Reading a nanobody interface through its mutants

The target is a J domain-containing protein: MPATDYFAFYELPESFQPDEKAIKSKYYALSRQYHPDFHATASPEHQQEILALATLNTNAYRTLSDADRRMAYILQQHGLLEEGKQDLPADFLMEVMELNEQLMELEFDSDPALVGQLQTDVNNLTHTLETGIEPVLAGYAMLPADARPQALSQVRTYYLKKRYLLRIQESLAKFATRS

The starting nanobody, numbered sequentially rather than by an antibody scheme, is: QVQLVESGGGLVQAGGSLRLSCAVSGRTSSSSFIGWFRQAPGKEREFVAGINSIIDFTYVADSAKGRFTISRDNAKNSVYLQMDSLKPEDTALYYCAALRRGSSLRAFFGGEGAYWGQGTQVTVSS

Predicted complex (target, then binder):
Amino acid sequence: MPATDYFAFYELPESFQPDEKAIKSKYYALSRQYHPDFHATASPEHQQEILALATLNTNAYRTLSDADRRMAYILQQHGLLEEGKQDLPADFLMEVMELNEQLMELEFDSDPALVGQLQTDVNNLTHTLETGIEPVLAGYAMLPADARPQALSQVRTYYLKKRYLLRIQESLAKFATRS
Amino acid sequence: QVQLVESGGGLVQAGGSLRLSCAVSGRTSSSSFIGWFRQAPGKEREFVAGINSIIDFTYVADSAKGRFTISRDNAKNSVYLQMDSLKPEDTALYYCAALRRGSSLRAFFGGEGAYWGQGTQVTVSS
Repeated sequence: MPATDYFAFYELPESFQPDEKAIKSKYYALSRQYHPDFHATASPEHQQEILALATLNTNAYRTLSDADRRMAYILQQHGLLEEGKQDLPADFLMEVMELNEQLMELEFDSDPALVGQLQTDVNNLTHTLETGIEPVLAGYAMLPADARPQALSQVRTYYLKKRYLLRIQESLAKFATRS
Repeated sequence: QVQLVESGGGLVQAGGSLRLSCAVSGRTSSSSFIGWFRQAPGKEREFVAGINSIIDFTYVADSAKGRFTISRDNAKNSVYLQMDSLKPEDTALYYCAALRRGSSLRAFFGGEGAYWGQGTQVTVSS
């Protein structure tokens, strides 16, 4: 049976910044190998196994070829994105307190200048988060095993904060088009 | 007028679980921010968990991270705090609070600009 770990399936080290050419090359090679046309005369059991491998290949490529889906996948594999336990740190709420208050006011009154200012603030916060996590993402694959849990904790916090900012961006876009 | 009624408190052994409920009635039943606070004897009131209904995000204090989960049920106008792996230091009077429109979150954490419930006692025995 093939491994369920997508990095192992592609024979690549677990990384937030993997060799994307290697991922693409492996995907195309396995797509040809597991193509149902080349197994049409095999037993029903073998054809079902080939279908499972083709599905695994598609899922692995879809997940590992996108930076955000890849990050979520790695965090999920380490038990860091459990349903119902993906809460933001309370100190982050204090950091973005004014942003939350202003977003709440847009529920009641149209204010295009405020929407524009908030969009700028969210973009700046996002850039700061991305800049801050970059060394951790780039260095993760080279860390010894005992240092990886702390790096994963930092990435988890970044992932949740980025998801928050993306949802604010989506809300702000709605106010901008409906004013 | 807004009323917040907490329930679900009680006595539980360490390692146990409780689920607190906050029934919200009145104008803020779709409030944009609702939180749980707690106050242990001789300590200041502290934030435990909150939910921002505009972007559907939840926030949890470090002391409760991984153990407590906040959720809501709009059909019942209720907010819940699921408390797992309870410790004796979680013993406190737990309050539900809803941010009043026009108030700041800074004032909210200071005990102003919010609607508050009367509290429900949680006691965790060793």

Every structure and outcome here is a computed view of the interface, not a laboratory result.

Does Y59V+L105H make the nanobody stick better? Its Y59, in CDR2, rests on target L88 and L93, while L105, in CDR3, touches target L93, M97, N100 and E101. No, predicted binding is far worse, and no reliable pose emerges. Shrinking one side chain and making the other polar probably weakens hydrophobic packing, though their effects cannot be separated.

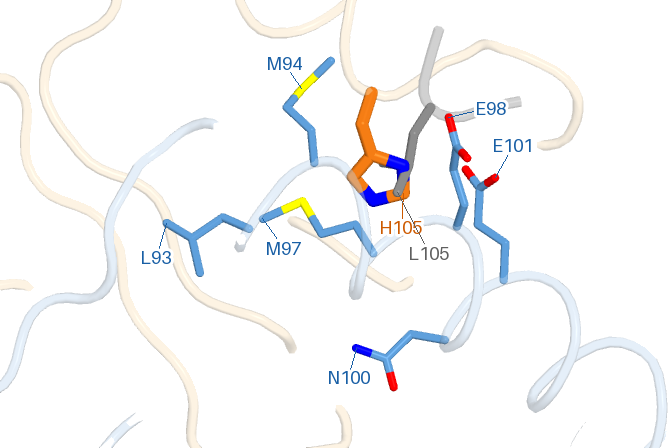
L105H is shown near target L93, M97, N100 and E101, with the old side chain gray, the new one orange and the target's residues blue. Throughout, dashed lines are the polar contacts of just the one model drawn; some don't hold up in repeat predictions, and the text doesn't count them.

Would you expect F33A+T58S to improve, impair or maintain binding? F33, in CDR1, touches target L93, and T58, in CDR2, hydrogen-bonds to target D87 and L88. It likely impairs binding severely, leaving the placement uncertain. Serine keeps threonine's hydroxyl, so the lost aromatic ring is the more natural suspect.

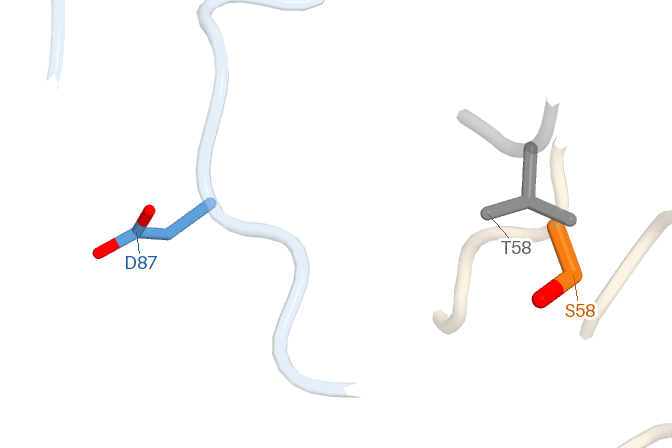
T58S is shown beside target D87.

In which direction does F33Y+T58R, at those same two contacts, push binding? Downward, by prediction, though less steeply. Again there is no dependable pose, so it is unclear whether the added hydroxyl or the long, charged arginine is responsible.

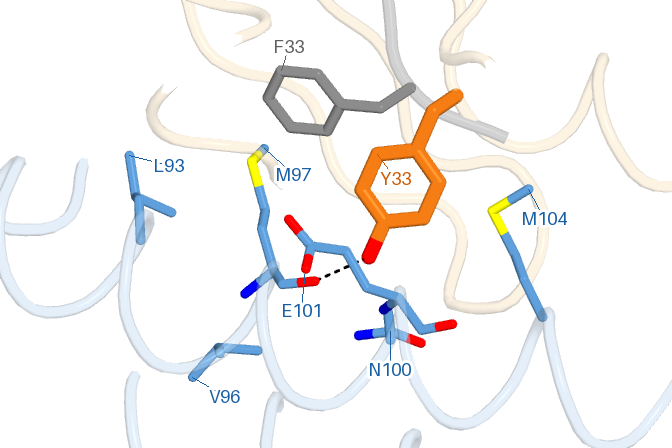
F33Y is shown near target L93, M97, N100 and M104.

What about I54L, where the CDR2 isoleucine lies against target L103, M104 and E107? It improves predicted binding, and this mutant becomes the parent sequence, the best design so far and the basis for further substitutions. Leucine keeps target L103 and reaches F175, while nanobody F33 picks up target M104. Branching farther from the backbone may fit this hydrophobic patch better.

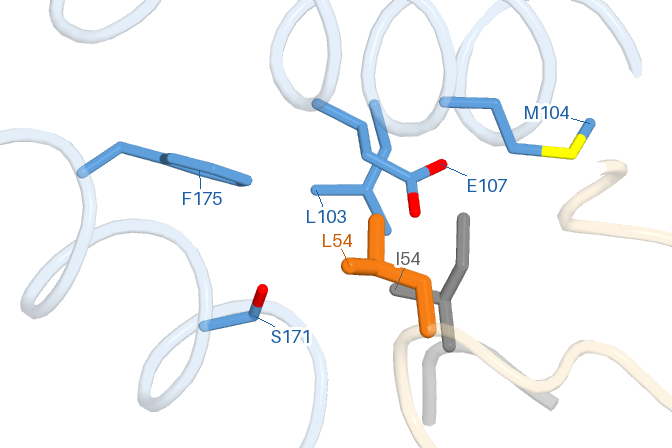
I54L is shown among target L103, M104, E107, S171 and F175.

What does D56N do, given that this CDR2 residue hydrogen-bonds to target R167 through its backbone? It loosens the modelled interaction. The bond survives, so contacts do not explain the loss, though aspartate's negative charge may be useful near the arginine.

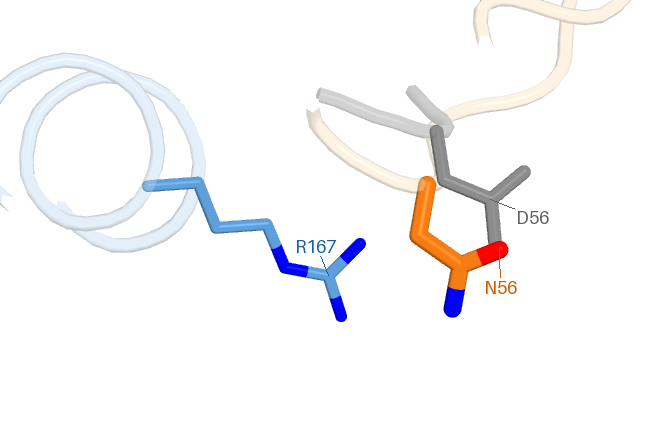
D56N is shown beside target R167.

Does F57Y+R106M help the nanobody hold on? F57, in CDR2, meets target L88, R163, Y164 and R167, and R106, in CDR3, meets target M97. Yes, predicted binding improves, and both substitutions join the parent sequence. Tyrosine keeps target L88 and Y164, and methionine touches M94 as well as M97, plausibly suiting that nonpolar surface better than a charge. Elsewhere, nanobody L54 gains target M104 and S171, while T58 and V60 let go of target D87. Neither substitution can claim the gain alone.

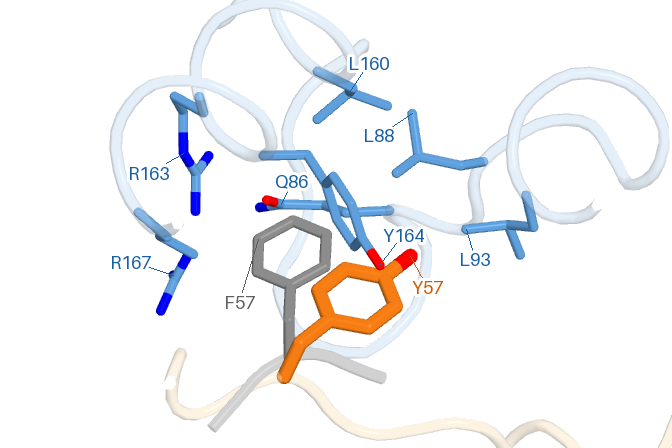
F57Y is shown near target L88, R163, Y164 and R167.

Is I55Q+L105N likely to improve, impair or maintain binding? I55, in CDR2, nestles against target Y164, R167 and I168, while L105 now lies on target M97, E101 and M104. It likely impairs binding greatly, with no trustworthy pose. Polar amides are probably poor replacements for side chains that cover nonpolar surface.

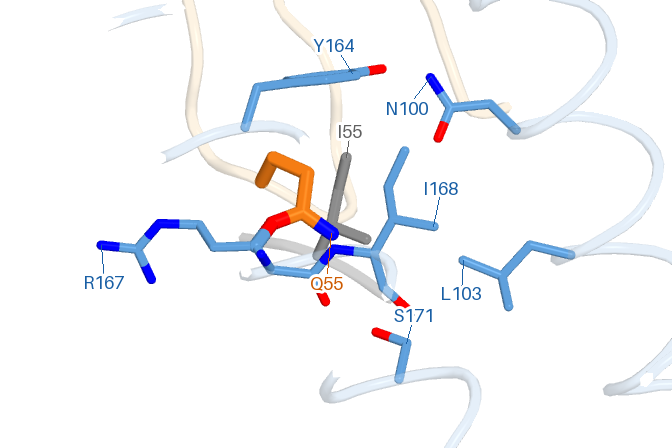
I55Q is shown near target Y164, R167 and I168.

Which way does I55K+L105K push binding, with lysines at those same sites? Sharply downward in the prediction, and the placement is unresolved. Target E101 might seem a partner for one lysine, but any attraction is probably outweighed by lost packing or by positive charge near target R167.

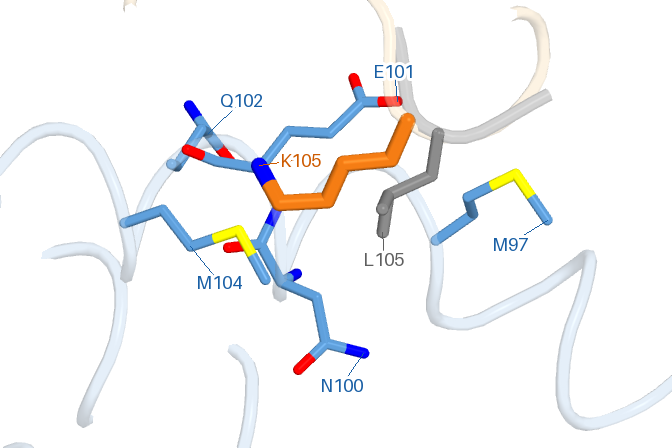
L105K, laid onto the parent sequence's pose, is shown near target M97, N100, E101 and M104.

What about N52L+Y57F? N52, in CDR2, hydrogen-bonds to target N100 and touches M104, while Y57 rests on target L88 and Y164. It badly impairs predicted binding. The pose shifts, leucine only grazes target N100, and nanobody F33 and L54 lose target M104 and L103 respectively. Phenylalanine keeps the tyrosine's partners, adds target L93 and served in earlier parent sequences, so losing the asparagine is the likelier cause.

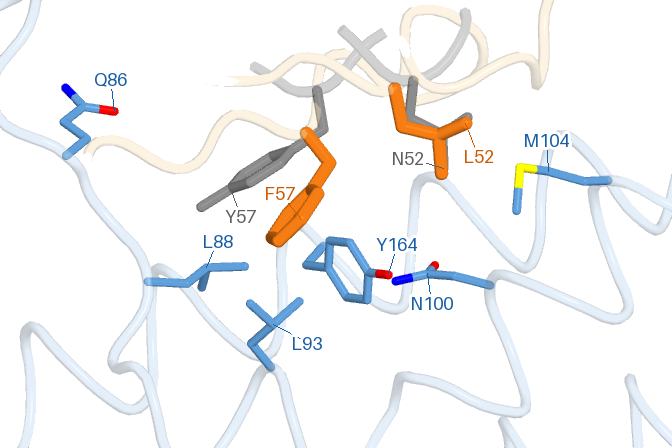
N52L+Y57F is shown near target L88, L93, N100, M104 and Y164.

What does L54T do where leucine now covers target L103, M104 and E107? It loosens the predicted interaction. Threonine keeps target L103 and gains a hydrogen bond to E107, but stops packing against M104. The new bond apparently does not repay the lost hydrophobic bulk.

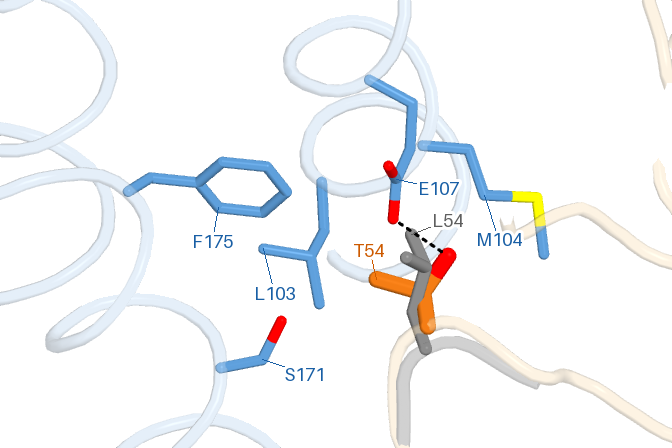
L54T is shown among target L103, M104, E107, S171 and F175.

Does Y59M+S104K give a better grip? Y59 now touches target L93 and hydrogen-bonds to Y164, whereas S104, in CDR3, only brushes target E101. No, predicted binding is much worse, without a credible pose. Methionine has neither ring nor hydroxyl, a plausible cause, though this mutant cannot rule out the lysine.

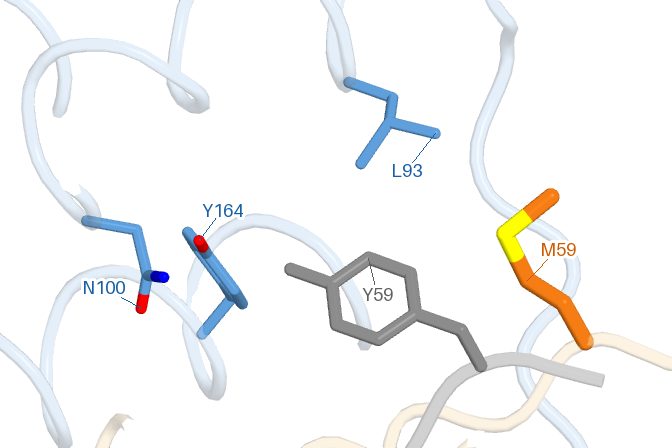
Y59M is shown near target L93, N100 and Y164.

Should S32N+L54I improve, impair or maintain binding? S32, in CDR1, skims target M104 and E107, and L54 packs against both and L103. It likely impairs binding. Asparagine gains a hydrogen bond to the backbone of target M104, and isoleucine keeps leucine's partners, so contacts do not explain the decline. It does agree with the earlier preference for leucine at position 54.

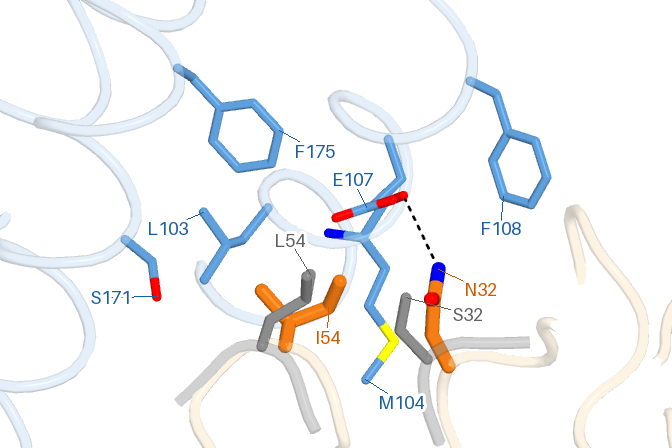
S32N+L54I is shown near target L103, M104, E107 and F108.

Where does Y59T alone send binding, replacing the tyrosine that meets target L93 and Y164? Far downward, by prediction, with no settled pose. Threonine has a hydroxyl but is much shorter, suggesting that the ring's reach and bulk matter.

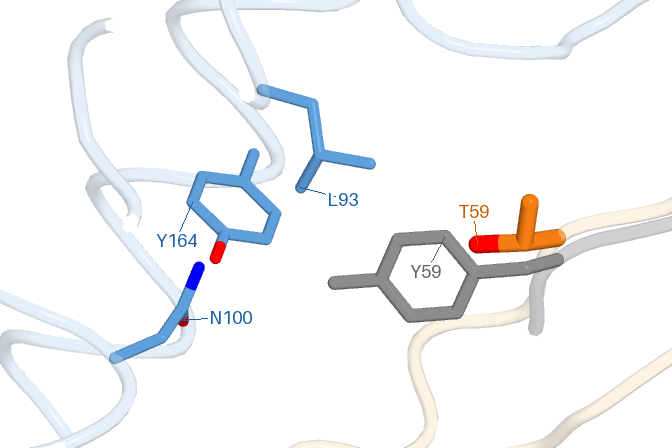
Y59T is shown near target L93, N100 and Y164.

What about Y59N+F109L, changing that same tyrosine and the CDR3 phenylalanine lying on target M97? It strongly impairs predicted binding, and the placement is again uncertain. Losing the tyrosine could be enough, so this says little about leucine at position 109.

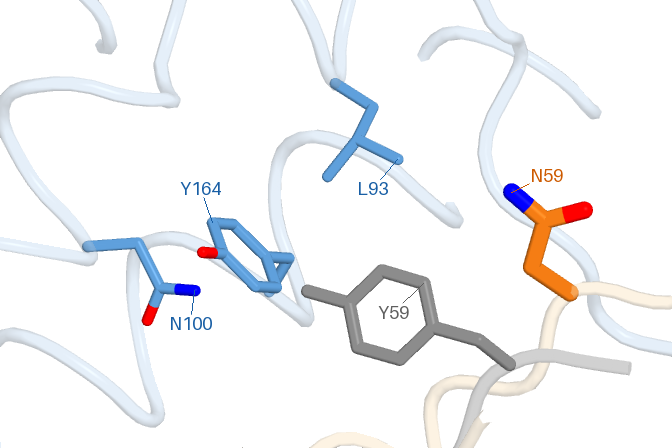
Y59N is shown near target L93, N100 and Y164.

What does F33E do to the interaction, now that the ring rests on target M104? It greatly loosens the modelled interaction, leaving no reliable pose. Glutamate probably cannot replace an aromatic face against methionine, especially on an already acidic helix.

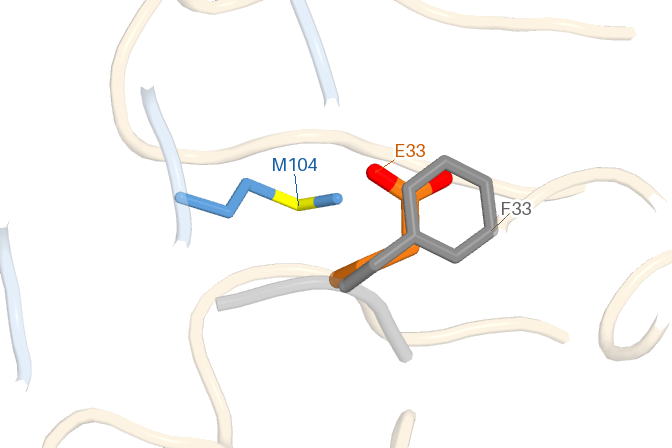
F33E is shown beside target M104.

Does L99F+S104K make the nanobody stick better? Both residues are in CDR3, where L99 makes only slight contact with target M104, and S104 with target E101. Yes, predicted binding improves, and both substitutions enter the parent sequence. Phenylalanine spans target E101, M104 and F108, and nanobody R27 and S32 gain target F108 and M104 respectively. Lysine still hardly meets E101, so the larger ring filling spare room is the likelier explanation, although it is not tested alone.

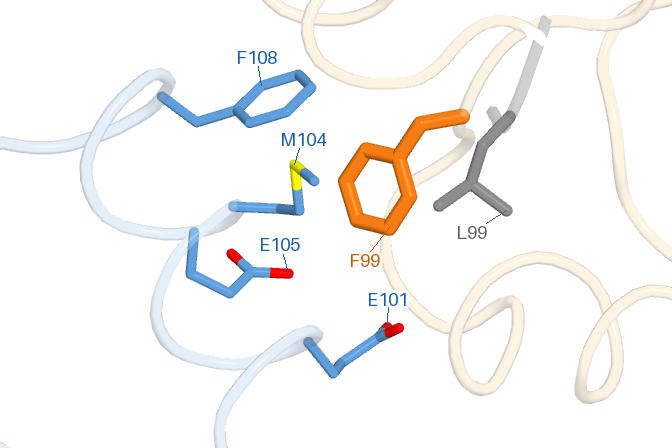
L99F is shown among target E101, M104, E105 and F108.

Would F33G+R101Y improve, impair or maintain binding? F33 covers target M104, while R101, in CDR3, lies on target F108 and forms salt bridges with E105 and D109. It likely impairs binding heavily, and no convincing pose remains. Losing either the ring or the charge pairing could account for this.

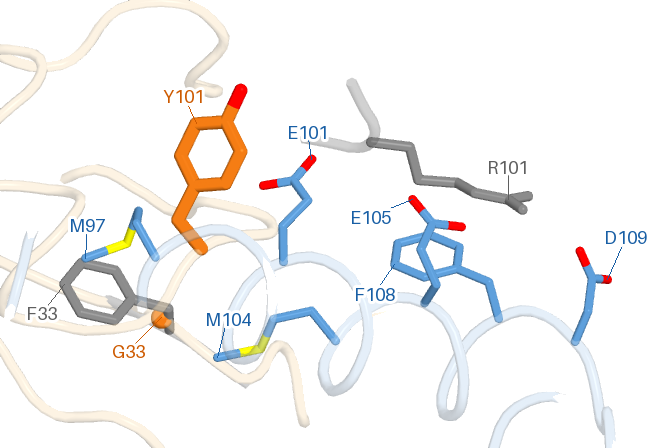
F33G+R101Y, laid onto the parent sequence's pose, is shown near target M104, E105, F108 and D109.

The best design carries I54L+F57Y+L99F+S104K+R106M. It has a confidently modelled interface and is predicted to bind far better than the start.

Its sequence is: QVQLVESGGGLVQAGGSLRLSCAVSGRTSSSSFIGWFRQAPGKEREFVAGINSLIDYTYVADSAKGRFTISRDNAKNSVYLQMDSLKPEDTALYYCAAFRRGSKLMAFFGGEGAYWGQGTQVTVSS

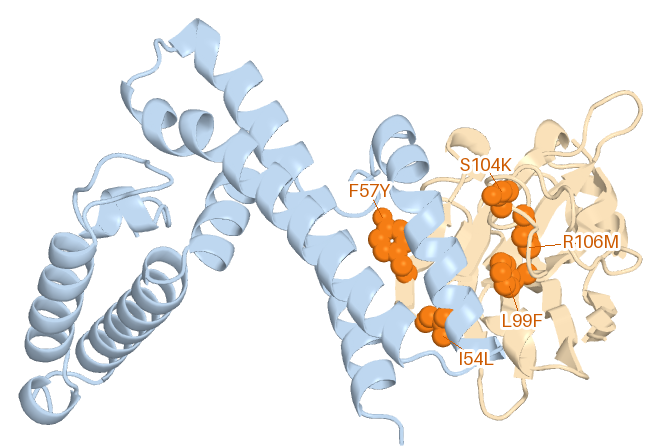
The final complex is shown with the target pale blue, the nanobody pale orange and the side chains that differ from the start as orange spheres.

What does this target want from a binder? The predictions favor hydrophobic cover along its helical surface from M97 to F108, especially M104. Nanobody F33, F99 and L105 supply this, along with position 54, where leucine does better than isoleucine or threonine. Around target Y164, they favor a nonpolar I55, an aromatic residue at 57 and tyrosine at 59.

Polar groups appear most useful in particular places: nanobody D56 beside target R167, R101 against the acidic E105 and D109, and probably N52 near N100 and M104, although the last two are only changed in pairs. The predictions argue against replacing F33 or Y59, against polar or charged side chains at 55 and 105 together, and against giving up close hydrophobic packing for an extra hydrogen bond.